# Substitutions in a minibinder against a DUF2442 protein

The target was a DUF2442 domain-containing protein from Alphaproteobacteria.

Target sequence: MQAYRIESVHAISGTLTLVVKWRDGVEDVVDMTPVIQRSAPLRHLENHDLFSEVEVIDWGCAVGWRGDLGYGADTLHEQIRQQNMKAAG

Starting binder: QSLEDELRELYASEGGLYIRPRSKLRGIDPNDPRFENILKELGYSQFVINILKRVYAEELRRERERRRRQ

In silico complex, binder last:
């Protein structure tokens, strides 16, 4: 299966939304609110200052916060795909 | 098997979300027995411990290489 690797990531200020640039040059936007609200270990990321500290980790295989929490790139890509399909109707 | 493939397997096996105790392991060499002991006390399986030892060793190797070239 195609392996999705992240080139860069940043949070949109004042939101729980990420801008993800993939190594193939594609840029995607993903709302992390439902992921954060459903996952107890992520709940503290509702704090926008903490959320905005997101960084690429594991050589593009994940994004992470404060070095202790990782969210896999393949799973993130699937979230983006699902959100894009819902928005398109 | 490449380290990236193992990392993707790790994340897939954890449903995409994985908690790494990087702050608790800071400054500890992956080959130091304290590294593995801390992970065991936190409840990590040996499968995950072995992957984390390789991840942190690779991070150290790359950091040492960067410093040597400066």
């Amino acid at each position: 299966m195609q392996a999705y690797r992240i080139e860069s990531v940043h949070a949109i200020s004042g939101t729980l939304t990420l801008v993800v640039k993939w190594r193939d040059g594609v840029e995607d936007v993903v709302d992390m609110t439902p992921v954060i609200q459903r996952s107890a270990p992520l709940r503290h990321l509702e704090n926008h200052d903490l959320f905005s500290e997101v960084e690429v980790i594991d050589w593009g295989c994940a994004v992470g916060w404060r070095g202790d929490l990782g969210y896999g790139a393949d799973t993130l890509h699937e979230q983006i795909r699902q959100q894009n399909m819902k928005a398109a109707g | 098997q490449s380290l990236e493939d193992e990392l993707r397997e790790l994340y897939a096996s954890e449903g995409g979300l994985y908690i790494r105790p990087r702050s608790k392991l800071r400054g500890i060499d992956p080959n130091d027995p304290r590294f593995e002991n801390i992970l065991k006390e936190l409840g990590y399986s040996q499968f995950v411990i072995n992957i984390l030892k390789r991840v942190y060793a690779e991070e150290l190797r790359r950091e040492r290489e960067r410093r040597r070239r400066q």

Every structure here, and every verdict on whether binding rose, fell or held steady, was computed rather than measured.

## Candidate 1: Arg62Lys

Against the baseline (the best design so far, here the starting binder), Arg62Lys was predicted to make a far poorer binder. Arg62, in the binder's third helix, had packed against the target's Trp59. Lysine keeps the charge but lacks arginine's flat guanidinium group. The variant had no reliable docked structure, so the cause of the loss stayed unclear.

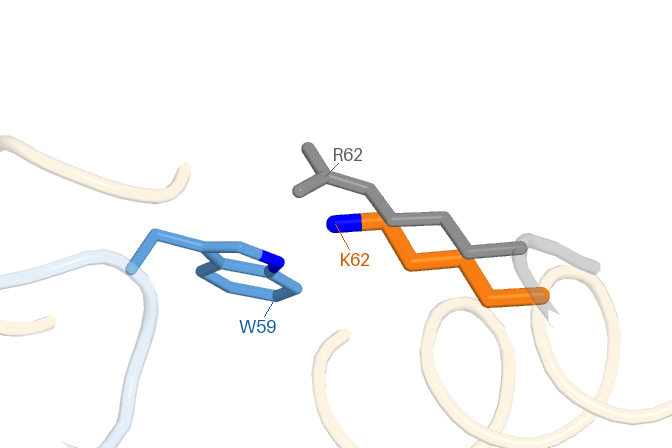
Arg62Lys beside target Trp59, with the old side chain in gray, the new one in orange and target residues in blue. Only one of the repeated predictions is pictured each time, with dashes for its possible hydrogen bonds; the discussion ignores those that don't recur across predictions.

## Candidate 2: Leu7Phe

Think of Leu7Phe as a predicted downgrade to binding. Leu7, in the binder's first helix, had rested against target Asp58 and Trp59. The variant could not be placed with confidence; perhaps a rigid ring was too bulky for the space leucine filled.

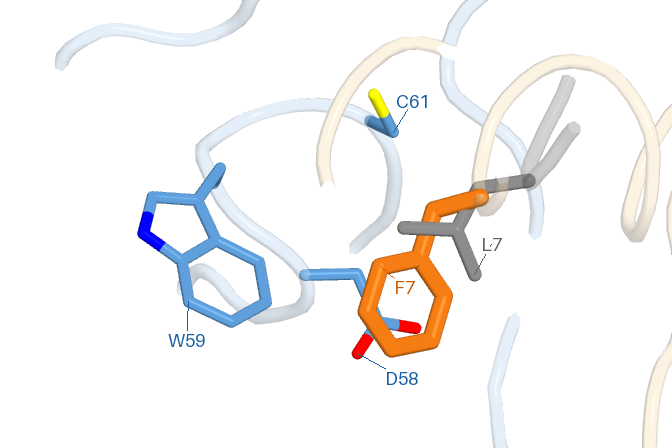
Leu7Phe with target Asp58, Trp59 and Cys61.

## Candidate 3: Arg20Lys

The Arg20Lys variant seemed, in the model, to bind more strongly than the baseline. On the binder's strand, lysine kept arginine's salt bridge to target Asp58 and its backbone hydrogen bond to Asp68. Packing against Asp68 dropped away, while binder Ile19 gained contact with target Leu69. The slimmer side chain may have let the strand settle better. This became the baseline.

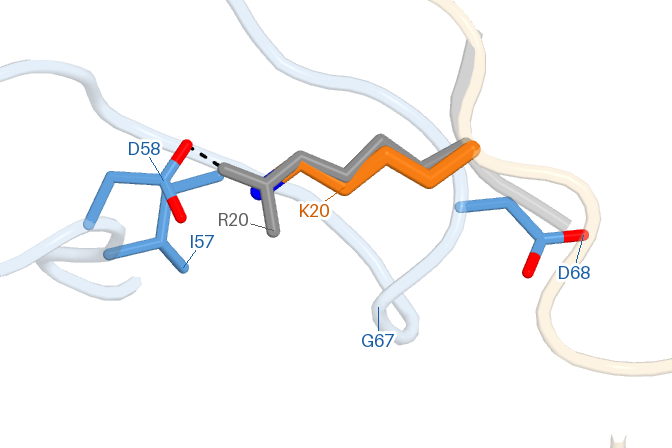
Arg20Lys with target Ile57, Asp58, Gly67 and Asp68.

## Candidate 4: Pro21Arg

With Pro21Arg, the predicted grip on the target loosened. Either residue at this binder loop position only grazed target Asp68. Binder Ser23 gained a backbone hydrogen bond to Asp68, but Ile19 lost its contact with target Leu69. Proline's rigidity may have helped hold the end of the strand in place.

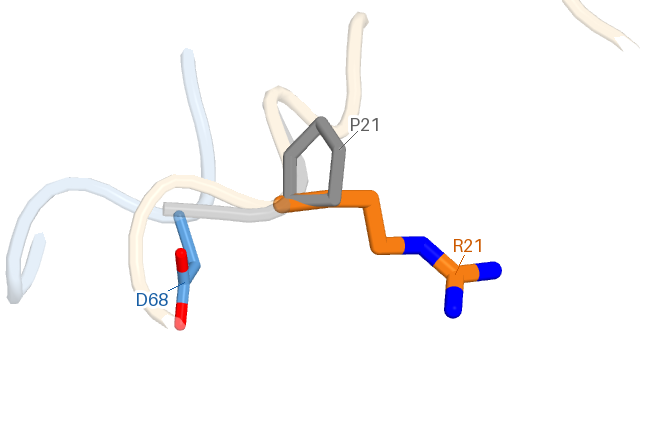
Pro21Arg near target Asp68.

## Candidate 5: Gly16Asp and Val55His

As for Gly16Asp with Val55His, the binder ended up with far worse predicted binding and no trustworthy pose. Gly16, just before the binder's strand, had formed a backbone hydrogen bond with target Gly72, and Val55 in the third helix had leaned on target Trp59. Crowding at the first site or added polarity at the second could have been responsible.

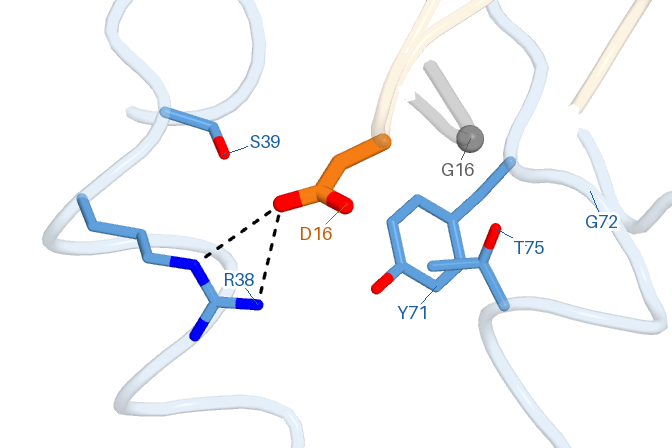
Gly16Asp with target Arg38, Ser39, Tyr71, Gly72 and Thr75.

## Candidate 6: Glu59Arg

Compared with the baseline, Glu59Arg was predicted to leave a much weaker binder. Glu59, in the binder's third helix, had packed on target Trp59 close to the like charge of target Asp58. Reversing the charge might have been expected to relieve repulsion, yet no dependable complex emerged. Simple charge matching did not explain this result.

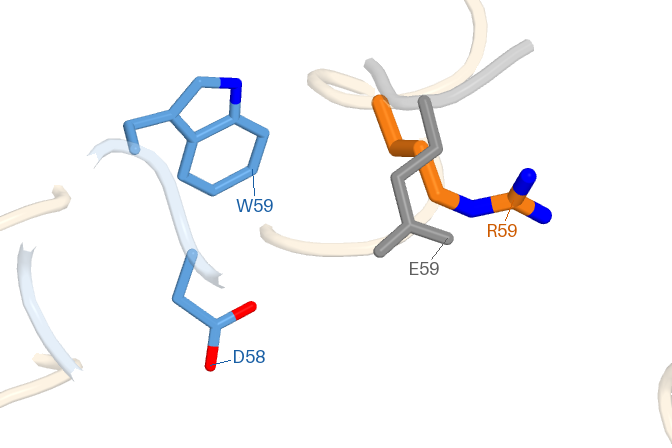
Glu59Arg beside target Asp58 and Trp59.

## Candidate 7: Arg62Ser

Arg62Ser counted as a neutral substitution for predicted binding, and the baseline stayed. The short serine hardly reached target Trp59, where arginine had packed. That contact therefore looked dispensable, which left the heavy loss with lysine unexplained.

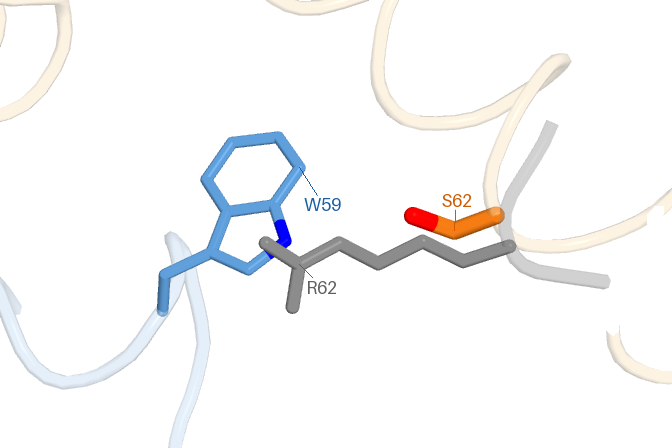
Arg62Ser beside target Trp59.

## Candidate 8: Leu3Arg

It seemed from the prediction that the Leu3Arg variant bound far less strongly than the baseline. Leu3, early in the binder's first helix, had offered a nonpolar surface to target Trp59. With a long, charged side chain there, the docking became uncertain, suggesting that this part of the tryptophan favored a hydrophobic neighbor.

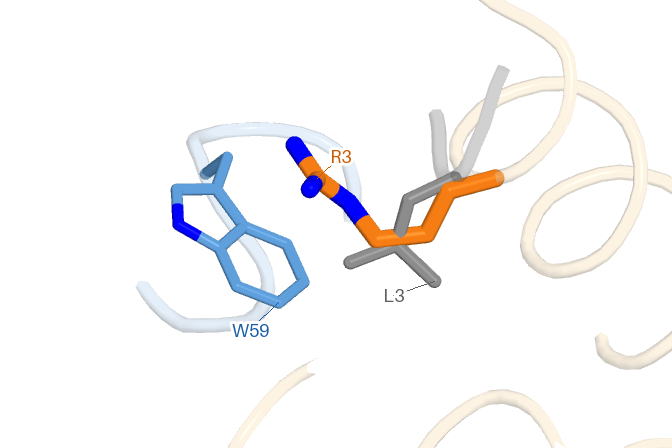
Leu3Arg beside target Trp59.

## Candidate 9: Tyr11Ile

The modelled grip of the Tyr11Ile variant loosened sharply, leaving no convincing pose. From the binder's first helix, Tyr11 had hydrogen-bonded to target Asp58 and lain against Ala62, Gly70, Tyr71 and Gly72. Small residues such as glycine and alanine leave a shallow surface that a ring can cover. Isoleucine offered neither a ring nor a side-chain hydrogen bond, a plausible reason for the loss.

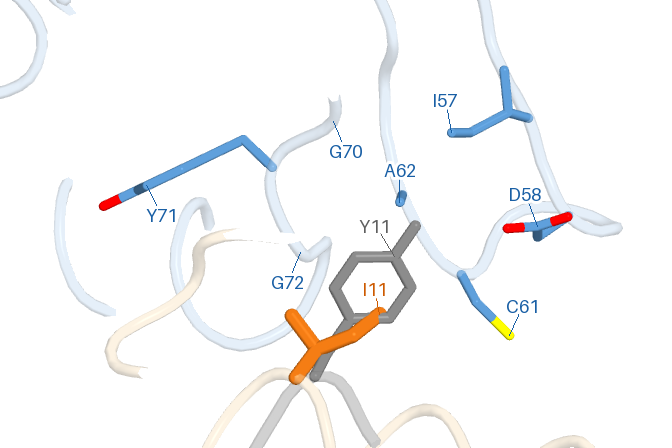
Tyr11Ile with target Ile57, Asp58, Cys61, Ala62, Gly70, Tyr71 and Gly72.

## Candidate 10: Leu17Val and Ile19Lys

With Leu17Val and Ile19Lys together, the binder ended up binding better in the prediction. Both sat on its strand. Val17 kept leucine's contacts with target Pro41, Leu42 and Tyr71, while Lys19 traded isoleucine's Pro41 and Leu69 for Asp68. Binder Arg22 also came to rest on Asp68. Valine's preference for strands or lysine's charge near an aspartate could have helped. Both were carried forward.

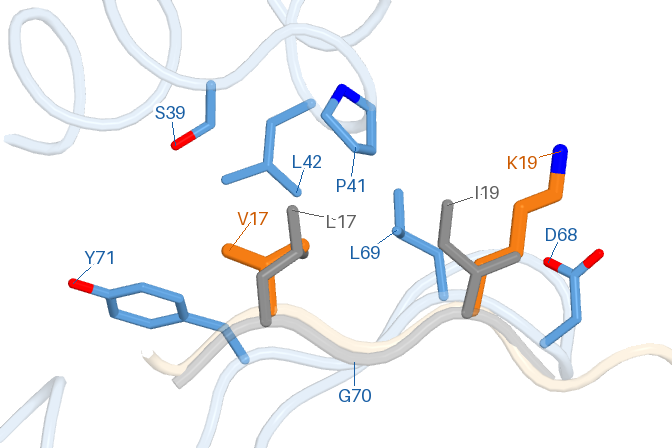
Leu17Val and Ile19Lys with target Ser39, Pro41, Leu42, Asp68, Leu69, Gly70 and Tyr71.

## Candidate 11: Tyr18Ile

Against the baseline, Tyr18Ile was predicted to give a better binder. Old and new residues made the same backbone hydrogen bond to target Gly70, and binder Lys19 lost its packing on target Asp68, so no added contact explained the gain. Isoleucine branches at its beta carbon, which favors an extended backbone and may have steadied the binder's strand. It joined the baseline.

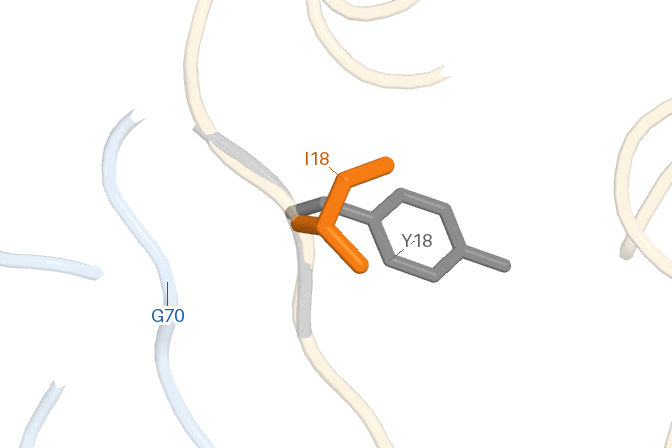
Tyr18Ile beside target Gly70.

## Candidate 12: Val17Leu and Lys24Asp

Think of Val17Leu with Lys24Asp as a neutral pair for predicted binding. Leucine on the binder's strand still touched target Pro41 and Leu42, but met Leu69 instead of Tyr71. Binder position 24, in a loop, made no lasting target contact with either residue. The effects could have been small or could have cancelled, and neither substitution was kept.

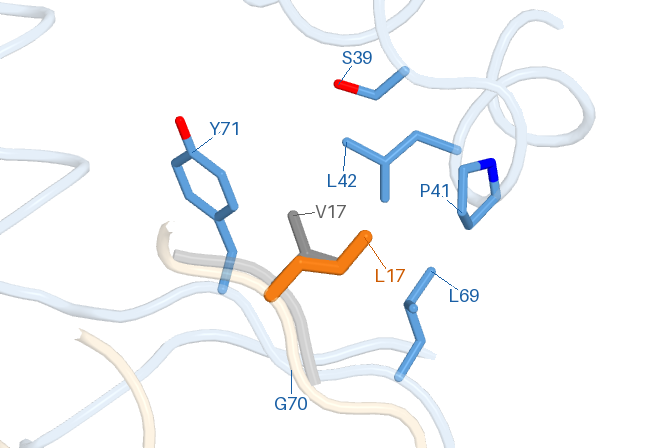
Val17Leu with target Ser39, Pro41, Leu42, Leu69, Gly70 and Tyr71.

## Candidate 13: Ile18Tyr and Arg22Lys

The variant with Ile18Tyr and Arg22Lys appeared, by computation, to bind far less strongly than the baseline. Tyr18 kept the backbone bond to target Gly70 but undid an earlier gain. In the binder's loop, Lys22 packed on target Gly67 and Asp68 without arginine's hydrogen bond to the Gly67 backbone. Both changes may have contributed.

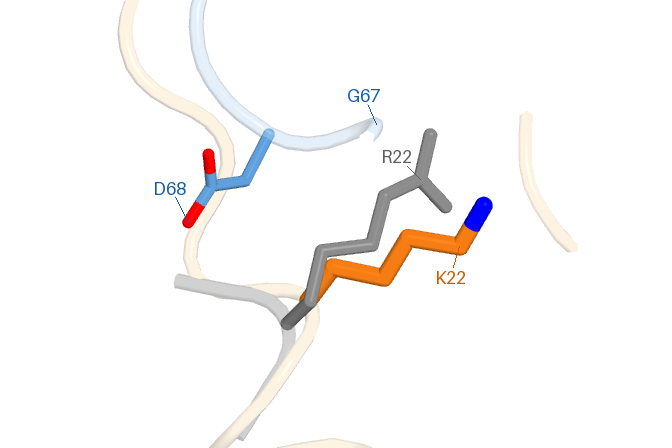
Arg22Lys beside target Gly67 and Asp68.

## Candidate 14: Gly15Thr and Ile18Leu

Under Gly15Thr and Ile18Leu, the predicted grip slackened. In the binder's loop, glycine had brushed target Thr75, and threonine only brushed Thr75 and Tyr71. Leu18 preserved the backbone bond to target Gly70. With contacts so similar, the cost may have come from losing glycine's flexibility or isoleucine's beta branching.

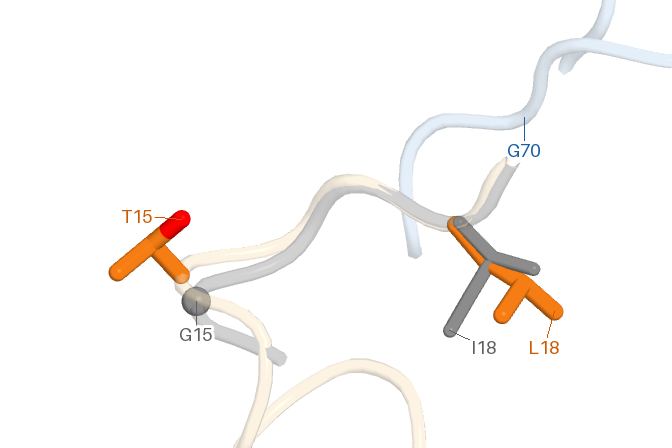
Ile18Leu and Gly15Thr, with target Gly70.

## Candidate 15: Lys19Ile and Lys24Asp

As for Lys19Ile with Lys24Asp, predicted binding improved. Binder Lys19 had by then been only skimming target Asp68 and Leu69, whereas isoleucine restored nonpolar packing on Pro41. Asp24 again had no steady partner on the target. The recovered packing was a plausible cause, though an indirect effect of removing positive charge could not be excluded. Both entered the baseline.

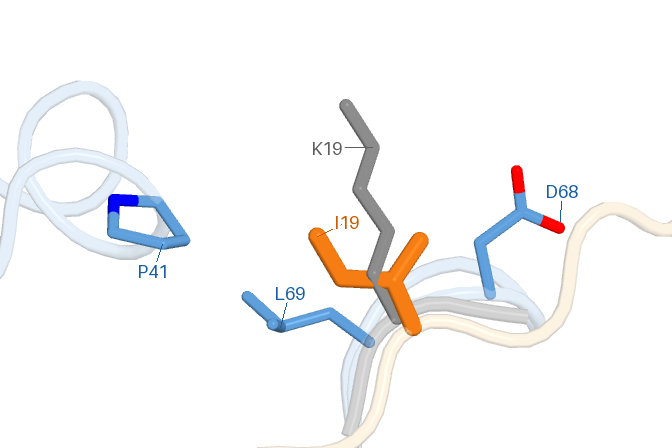
Lys19Ile with target Pro41, Asp68 and Leu69.

## Candidate 16: Tyr11Met and Gly16Leu

Relative to the baseline, Tyr11Met with Gly16Leu was predicted to leave a far poorer binder, with no reliable placement on the target. Methionine lacked the ring and hydroxyl that binder Tyr11 had presented to the target's Gly70 to Gly72 stretch and Asp58. Leucine added bulk where binder Gly16 had bonded to Gly72. Either might have been enough.

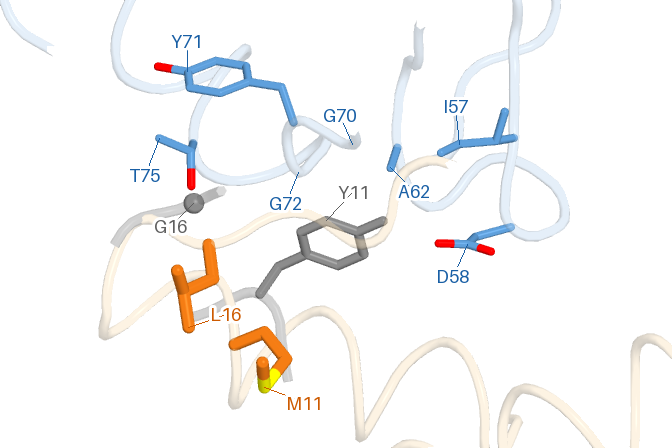
Tyr11Met and Gly16Leu, overlaid on the baseline's pose, with target Ile57, Asp58, Ala62, Gly70, Tyr71, Gly72 and Thr75.

## Candidate 17: Ile18Lys

Ile18Lys amounted to a large downgrade in predicted binding. The backbone bond to target Gly70 survived, although binder Arg22 lost its packing on target Asp68. Like tyrosine and leucine, lysine lacks a beta branch, which fitted the idea that this position mattered through the shape of the binder's strand.

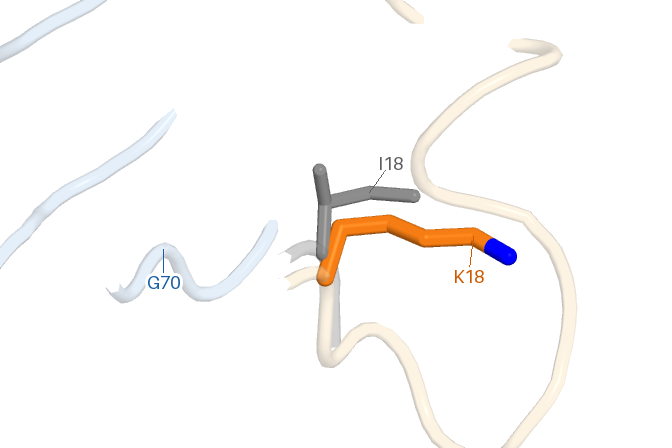
Ile18Lys beside target Gly70.

## Candidate 18: Tyr11Trp and Ile19Lys

The variant with Tyr11Trp and Ile19Lys seemed to bind much less strongly than the baseline in the model. Trp11 kept tyrosine's contacts, including the hydrogen bond to target Asp58, and added Ile57. Lys19 gave up target Pro41, which binder Val17 picked up, and only grazed Asp68 and Leu69. Binder Glu4 and Arg22 lost their packing on target Cys61 and Asp68, respectively. The larger ring may have shifted the binder, but its effect could not be separated from the lysine's.

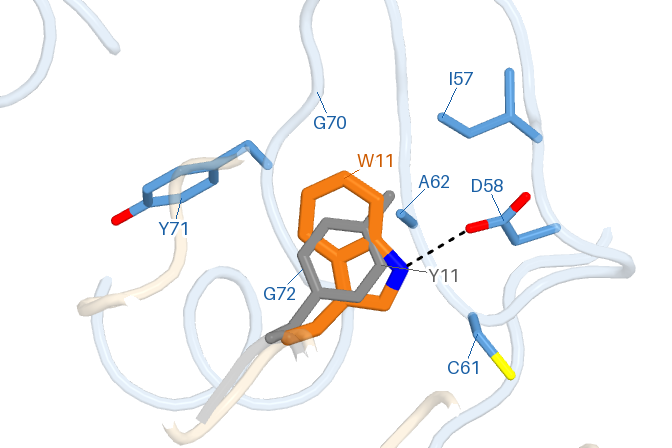
Tyr11Trp with target Ile57, Asp58, Cys61, Ala62, Gly70, Tyr71 and Gly72.

## Candidate 19: Lys20Arg

The computed grip of the Lys20Arg variant loosened. Arginine kept the salt bridge to target Asp58 and the backbone bond to Asp68, but lost the packing on Asp68 that lysine had by then acquired. Lysine was thus preferred in both backgrounds, although that packing could not explain both results.

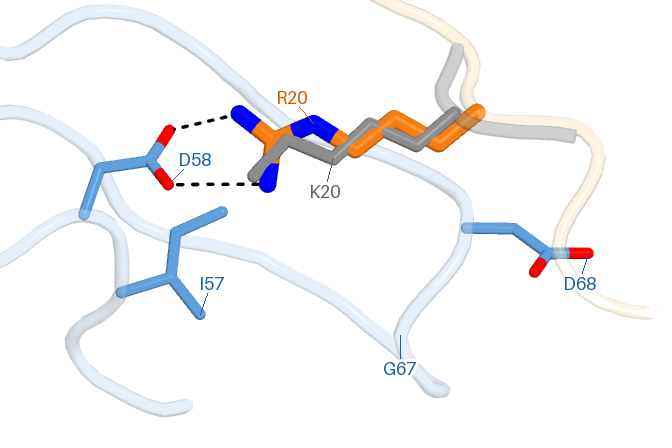
Lys20Arg with target Ile57, Asp58, Gly67 and Asp68.

## The final design and what this target wants

The best design was candidate 15: QSLEDELRELYASEGGVIIKPRSDLRGIDPNDPRFENILKELGYSQFVINILKRVYAEELRRERERRRRQ

It differed from the start by Leu17Val, Tyr18Ile, Arg20Lys and Lys24Asp, and was predicted to bind far better, with a confidently modelled interface.

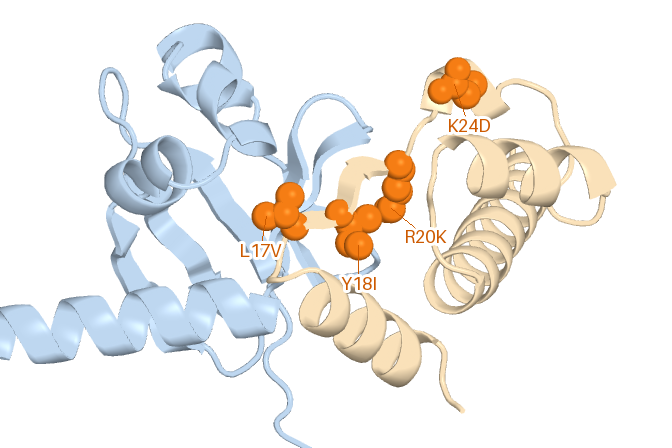
The final complex, with the target in pale blue, the binder in pale orange and side chains that differ from the start as orange spheres.

The predictions favored a binder strand paired with the target's backbone, through binder Gly16, Ile18 and Lys20 to target Gly72, Gly70 and Asp68. Along that strand they favored beta-branched isoleucine at 18 and lysine over arginine at 20, facing target Asp58. Nonpolar residues at 17 and 19 covered target Leu42, Tyr71 and Pro41, though that evidence came from paired substitutions. Just beyond, Pro21 looked worth keeping, as did, less certainly, Arg22 for its bond to target Gly67.

On the binder's helices, the models favored Tyr11, with its ring over the target's Gly70 to Gly72 stretch and a hydrogen bond to Asp58. They also favored Leu3, Leu7 and Glu59 around target Trp59, joined there by Val55 and Glu58. Binder Glu4 and Arg8 formed salt bridges with target Arg5 and Asp74, but were never varied.

The predictions argued against arginine at binder positions 3, 21 or 59, phenylalanine at 7, lysine at 18 or 62, and nonaromatic residues at 11. Replacing Gly15 or Gly16 also looked risky, although neither was tested alone.